The starting design was an 85-residue helical minibinder for which the model found no reliable placement on its target, the Activator of Hsp90 ATPase homologue 1/2-like C-terminal domain-containing protein from Williamsia.

Target sequence: MTDTATREFTIVREFAARPEVVFDAWVDSDQASQWMGPEGFTMPRDRMYGEGRPGGEYGGVVVGPNGEEFASRGVYREVSRPERLVFSWGDPTDAESVSVCTVTFVESSPGTTTMTFHLLAPGPLSSDDGAKGGWGSSFDKLHRFVEAAS

Starting design: QKLSEAEKNEEIAKRLKKLISEIFPDKNEKSKLNIYLLLHFMKPDNPRGRRFLEKKVEELEKRLEAGEELTVEDFIELVKELNEQ

This is the structural model for those sequences.
């Protein structure tokens, strides 16, 4: 297999909800804390910080099923409700460690949204499959969260 | 006094996280999380696969204890071996 496919990936998901609903689930910390993190992981609301504004830092802690903790932080770069969100993922003081995430929300039919998540990793990746799996699993939770809210 | 299957899984996950943190002190938290998730989502659902993973983790622990420098390539090889099981 070639290693050239490890520098970026895209995940596409469909939601039976308007783009505003799916977008707000990302940028509203009260909502995001209910779905962010892969299956079996949590992102406690009381440890989250930041606002969904361009240039604003965000952060929190991803907590595994065994209590293992991993800091998660970055910077919002574009927040264009309800169509587009761009943010860096990784310690903003270490440019070689940040990924750039672009999320678009397109109404694909009345009341339905196609969400496209694109991640561009810094440099050669040795752990990119973990990131795709993690975000994909988190989006399964997002789907259930959005469905329950409707 | 024997650990349940679930407790055995929890024990190996803790050992893996510790190894990742000690081997890659220069890696940021995101990279450590992604390596942990790769192994977490690829963990075998059966005792045979878990014993294979546990044996490999033990080998890495012993090499580290013996003063060897371990690398990202060692974890990549571990993942490849797990995929072949």
């Amino acid at each position: 297999m070639t290693d050239t496919a490890t520098r970026e990936f895209t995940i596409v998901r469909e939601f039976a909800a308007r783009p505003e609903v799916v977008f707000d689930a990302w940028v509203d910390s009260d909502q995001a804390s209910q779905w962010m993190g892969p299956e079996g992981f949590t992102m406690p609301r009381d440890r989250m910080y930041g606002e969904g504004r361009p240039g604003g830092e965000y952060g929190g802690v991803v907590v595994g099923p065994n209590g293992e903790e991993f800091a998660s932080r970055g910077v919002y770069r574009e927040v264009s409700r309800p169509e587009r969100l761009v943010f860096s993922w990784g310690d903003p003081t270490d440019a070689e460690s940040v990924s750039v995430c672009t999320v678009t929300f397109v109404e694909s039919s009345p009341g339905t949204t196609t969400m496209t998540f694109h991640l561009l990793a810094p440099g050669p990746l040795s752990s990119d499959d973990g990131a795709k799996g993690g975000w994909g699993s988190s989006f399964d939770k997002l789907h259930r969260f959005v469905e329950a809210a409707s | 006094q024997k650990l349940s299957e679930a407790e055995k899984n929890e024990e190996i996950a803790k050992r893996l996280k510790k190894l990742i943190s000690e081997i890659f002190p220069d890696k940021n938290e995101k990279s450590k999380l992604n390596i942990y998730l790769l192994l977490h989502f690829m963990k075998p659902d059966n005792p045979r696969g878990r014993r294979f993973l546990e044996k490999k983790v033990e080998e890495l622990e012993k090499r580290l204890e013996a003063g060897e420098e371990l690398t990202v390539e060692d974890f990549i090889e571990l993942v490849k071996e797990l995929n072949e099981q």

All structures and binding outcomes here were predicted by computer, not measured.

## Trial 1: S31R, I35V

Both edits fell in binder helix 2, where the original contacts were unknown. The predicted effect was positive, and the variant became the parent sequence. The binder now had a defined pose, with R31 grazing target E96 and V35 making no lasting contact. Such sparse contacts did not explain the gain.

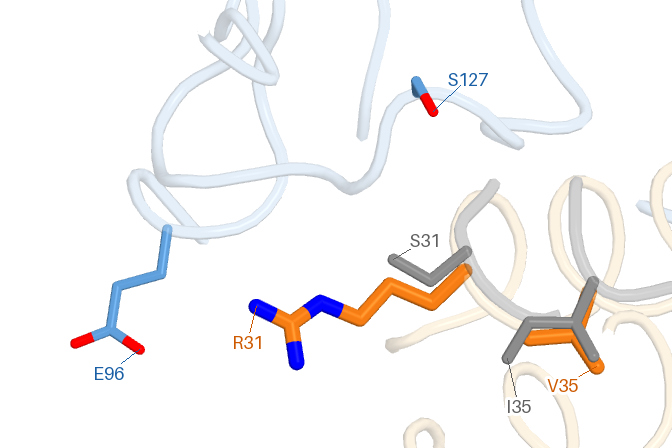
S31R and I35V with target E96 and S127, showing old side chains in gray, new ones in orange and target residues in blue. These views use one predicted model apiece and draw its polar contacts as dashes; the text counts only contacts that most of the models share.

## Trial 2: P25K, L64A

Neither loop residue P25 nor helix 3 residue L64 had steadily touched the target. The variant underperformed badly in silico and was dropped. It had no reliable pose, perhaps because losing a rigid proline or a bulky leucine altered the binder's own shape.

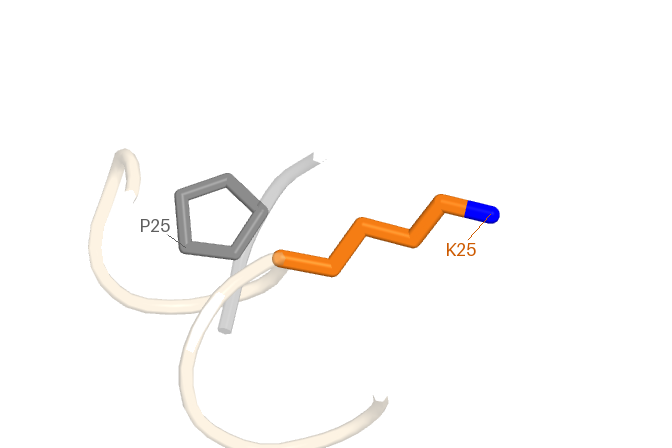
P25K, overlaid on the earlier pose, with no target residue close enough to draw.

## Trial 3: K17R, K30P

In helix 1, K17 had rested against target E68. In helix 2, K30 had packed against target W89 and hydrogen-bonded to S99 and the backbones of W89 and S97. The pair was predicted to be very harmful and was discarded. The pose became uncertain, possibly because proline could not supply lysine's hydrogen bonds and nothing here compensated.

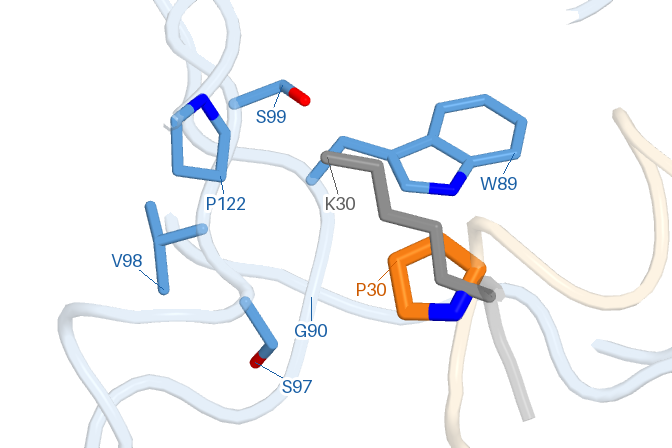
K30P with target W89, G90, S97 and S99.

## Trial 4: K30P, H40W

The hydrogen-bonding K30 again became proline, while H40, which had contacted target F41 from helix 2, became the larger tryptophan. The result was far inferior by the score and was not kept. No dependable pose emerged, and suspicion fell on the proline shared with trial 3.

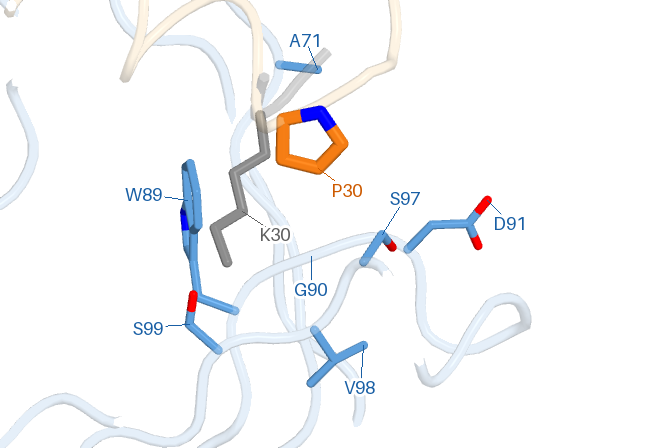
K30P amid target A71, W89, D91, S97 and S99.

## Trial 5: L33F, V79R

L33 in helix 2 had nestled against target V62 and F70, whereas V79 in helix 4 had no regular target partner. By the model, the variant was much less likely to bind, and the parent sequence stood. With no trustworthy pose, the cause stayed open: phenylalanine may have crowded the hydrophobic patch, or arginine may have disturbed the binder's own packing.

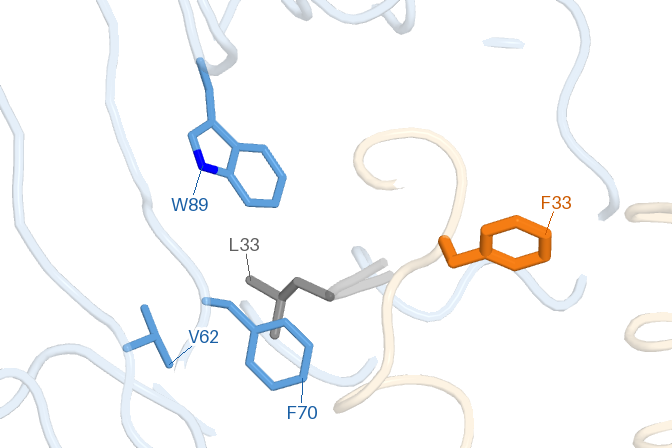
L33F, overlaid on the earlier pose, with target V62, F70 and W89.

## Trial 6: K30P

This edit removed only the lysine that had reached target W89, S97 and S99. Its predicted effect was strongly negative, and it was rejected. Proline alone was thus enough to unsettle the pose, suggesting that this parent sequence depended on the lysine's hydrogen bonds.

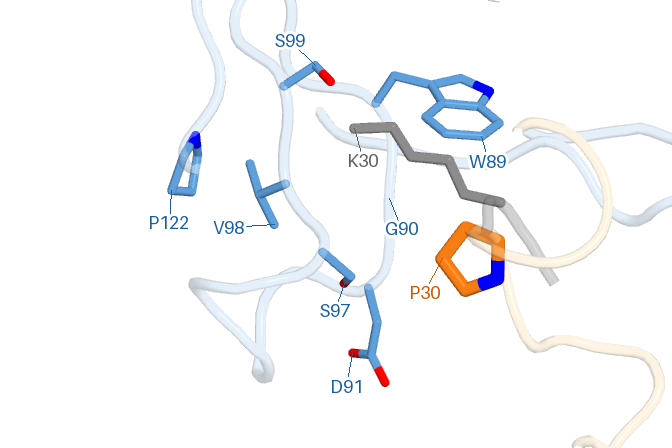
K30P beside target W89, S97, S99 and P122.

## Trial 7: E29P, N34S

Loop residue E29 had leaned on target A71 and hydrogen-bonded to its backbone, while N34 in helix 2 had touched target A131. The variant greatly underperformed in silico and was set aside. It could not be placed reliably. Proline may have constrained the loop unfavorably, or serine may have been too short to replace asparagine.

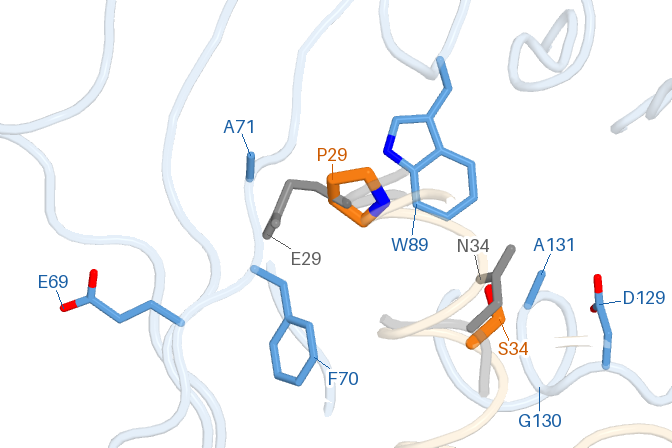
E29P and N34S with target A71, W89, G130 and A131.

## Trial 8: A13F, K30P, H40W

A13 in helix 1 had contacted target N66, K30 had bonded to target W89, S97 and S99, and H40 had met target F41. The combination was predicted to be helpful and became the parent sequence.

The pose shifted. P30 lay against target W89 and G90, W40 spread over target F41, P65 and N66, and V72 in helix 4 reached target L125. Binder E29 and K32 left target A71 and F70, respectively, and binder D26 approached the like-charged target D91.

Only A13F separated this variant from trial 4, so it made the difference in this background. Yet F13 merely brushed target N66, too little to explain the rescue. It may have favored a seating that suited proline and tryptophan.

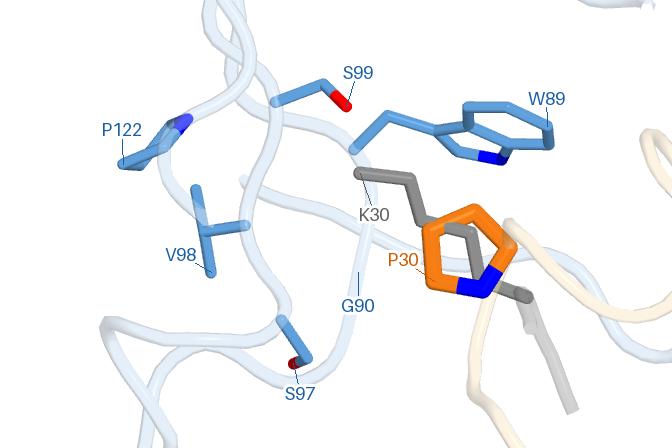
K30P with target W89, G90, S97 and S99.

## Trial 9: K17R, F24Y

K17 had lain along target E68 and F70 and hydrogen-bonded to the E69 backbone, while loop residue F24 had no persistent contact. The variant was superior by the score, and both edits were carried forward. R17 kept the same contacts and Y24 gained none, leaving the improvement unexplained.

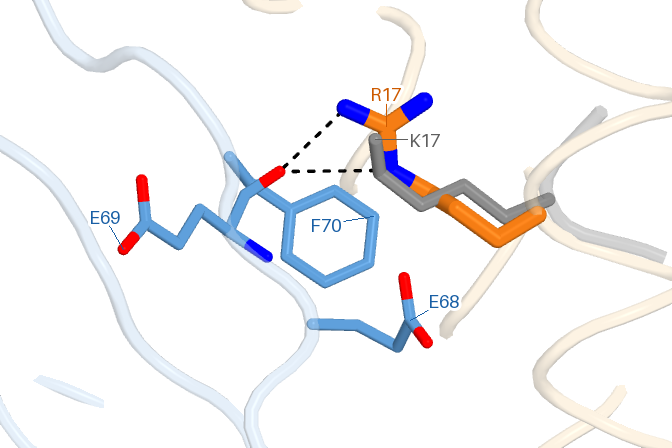
K17R with target E68, E69 and F70.

## Trial 10: E10S, L37N

E10 in helix 1 had touched target N66, and L37 in helix 2 had covered target P38, F41 and G130. The predicted effect was sharply negative, so neither edit was retained. The pose was no longer well defined. Polar asparagine plausibly suited that nonpolar patch poorly, although shortening E10 could also have contributed.

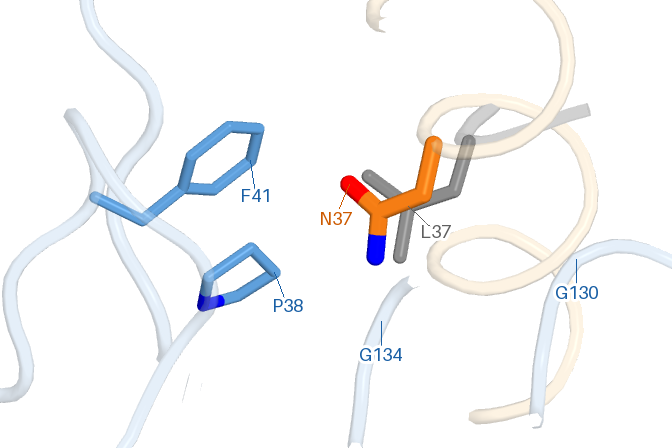
L37N with target P38, F41, G130 and G134.

## Trial 11: E10L, N28Y, W40L

E10 had met target N66, loop residue N28 had skimmed target A71 and R73, and W40 had rested on target F41 and P65. The trio was far inferior by the score and was discarded. No convincing placement remained. Losing tryptophan's broad aromatic face was one possible cause, inseparable from the other edits.

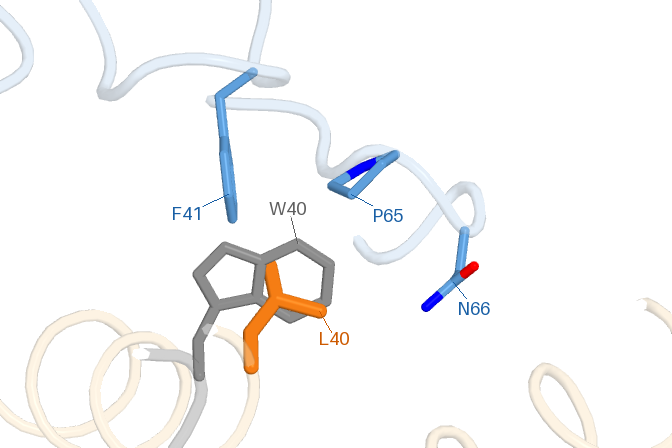
W40L with target F41, P65 and N66.

## Trial 12: R17K, Y36M, W40L

R17 had engaged target E68, E69 and F70. In helix 2, Y36 had spanned target F41 and F70, and W40 had covered target F41 and P65. The model rated this variant much less likely to bind, and it was dropped.

A pose survived, in which K17 formed a salt bridge with target E68 but left E69 and F70. M36 kept only target F70, L40 kept only target F41, and binder E10 lost target N66. The salt bridge apparently could not offset the thinner packing.

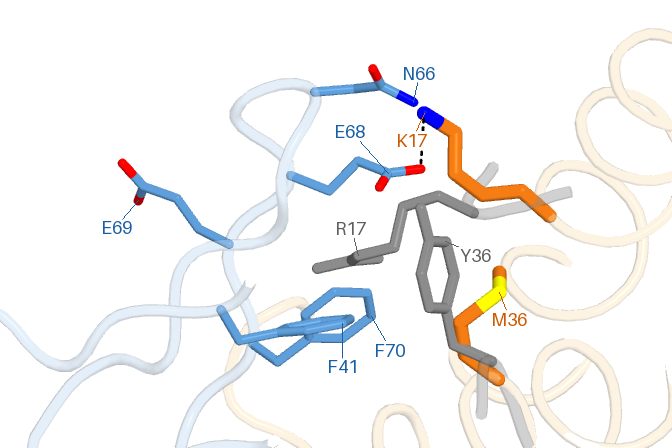
R17K and Y36M with target F41, E68, E69 and F70.

## Trial 13: K27Q, N28W

These loop residues had made only glancing contact, K27 with target A71 and N28 with target A71 and R73. The edits were predicted to be highly harmful and were not kept. The pose became unreliable, as in trial 11, which also put an aromatic at position 28. Bulk may have fitted poorly there, though neither trial isolated it.

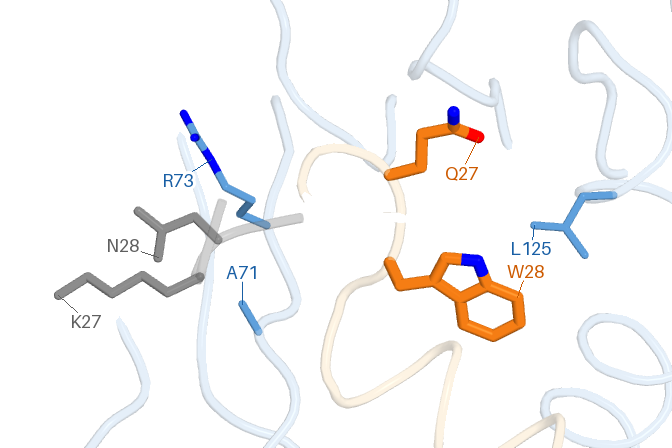
K27Q and N28W, overlaid on the earlier pose, with target A71, R73 and L125.

## Trial 14: Q1S

The binder's N-terminal glutamine had no stable target contact. The serine variant outperformed the parent sequence in silico and replaced it. S1 had no stable contact either, but binder N28 gained a backbone hydrogen bond with target R73, and Y36 gained packing against target E68. Any benefit was presumably indirect.

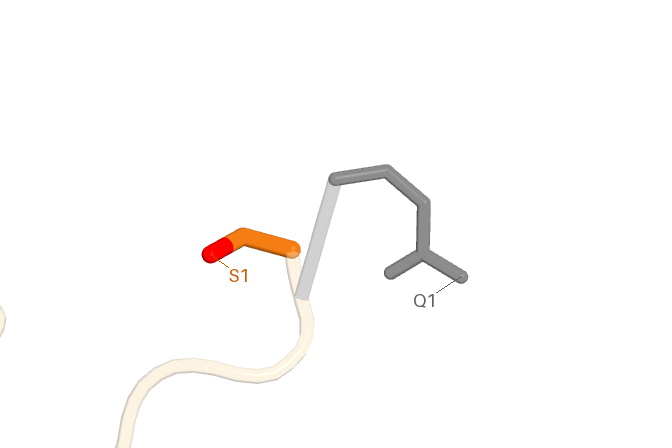
Q1S, with the old binder overlaid on the new pose and no target residue close enough to draw.

## Trial 15: K8F, L64A

Neither K8 in helix 1 nor L64 in helix 3 had consistently touched the target. The predicted effect was positive, and both edits were kept.

The new side chains also stayed off the interface. In helix 4, however, E73 and I76 reached target L125, and E73 hydrogen-bonded to target S126. Binder R17 and N28 lost their hydrogen bonds to target E69 and R73. The helices may have repacked. Tolerance of L64A here cast suspicion on P25K in trial 2, though the backgrounds differed.

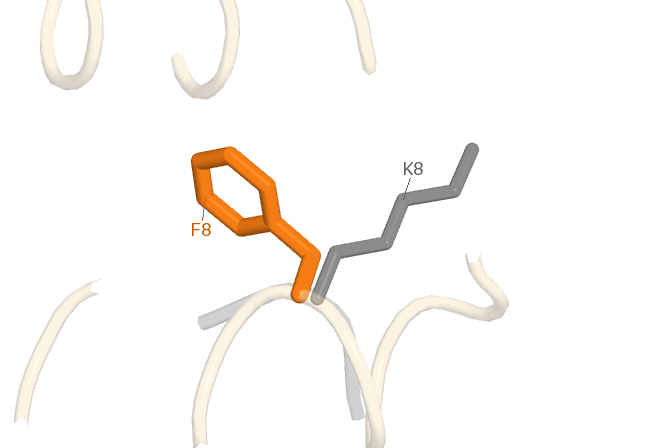
K8F, with no target residue close enough to draw.

## Trial 16: R31A

By now, binder R31 had a salt bridge with target D94, a hydrogen bond to the E96 backbone and packing against S97. Trimming it to alanine was predicted to be very harmful, so arginine stayed. A31 held no steady contact, binder F41 lost target S137, and E73 lost target L125. Although R17 regained its bond to target E69, the long, positive side chain at 31 appeared important for anchoring this acidic stretch.

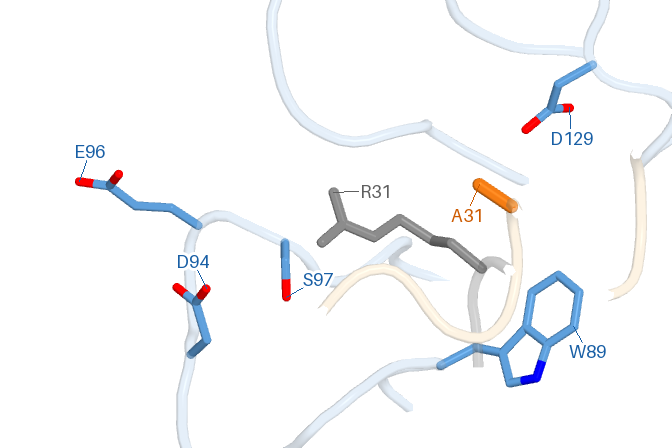
R31A with target D94, E96 and S97.

## Trial 17: D26Y, Y36R, I76N

Loop residue D26 had sat near the similarly negative target D91. Y36 had packed against target F41, E68 and F70 and hydrogen-bonded to E68, while I76 had contacted target L125 and S127. The variant underperformed severely in silico and was rejected. No credible pose remained. Losing aromatic and hydrophobic packing may have outweighed any relief of charge repulsion.

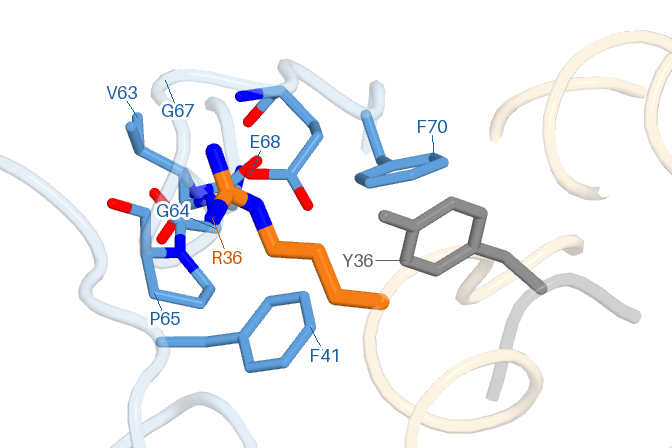
Y36R, overlaid on the earlier pose, with target F41, V62, E68 and F70.

## The best design and the target's preferences

The best design came from trial 15 and carried Q1S, K8F, A13F, K17R, F24Y, K30P, S31R, I35V, H40W and L64A. It was far superior to the start by the score, with a confidently predicted interface.

Final design: SKLSEAEFNEEIFKRLRKLISEIYPDKNEPRKLNVYLLLWFMKPDNPRGRRFLEKKVEELEKRAEAGEELTVEDFIELVKELNEQ

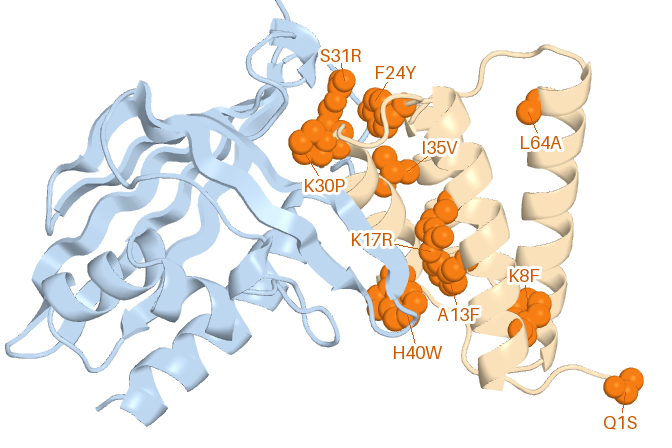
The final complex, with the target pale blue, the binder pale orange and side chains that differ from the start as orange spheres.

The predictions favored an interface carried by binder helix 2. The clearest single-edit evidence supported arginine at 31, facing target D94 and E96. Contacts and combined edits pointed to leucine at 33 against target V62 and F70, leucine at 37 against target P38 and F41, and aromatics at 36 and 40 around target F41. Binder N34, V35 and L38 lined the target's D129–A131 loop. On the flanks, the model favored a long basic residue at 17 over target E68 and F70, hydrophobic residues at 72 and 76 on target L125, and a hydrogen-bonding residue at 73 for target S126.

The predictions disfavored trimming R31, as well as combinations that shrank W40, enlarged positions 28 or 33, or put polar or charged replacements at 36, 37 or 76. Proline at 30 was favored only alongside both F13 and W40, so those three are best treated as a set.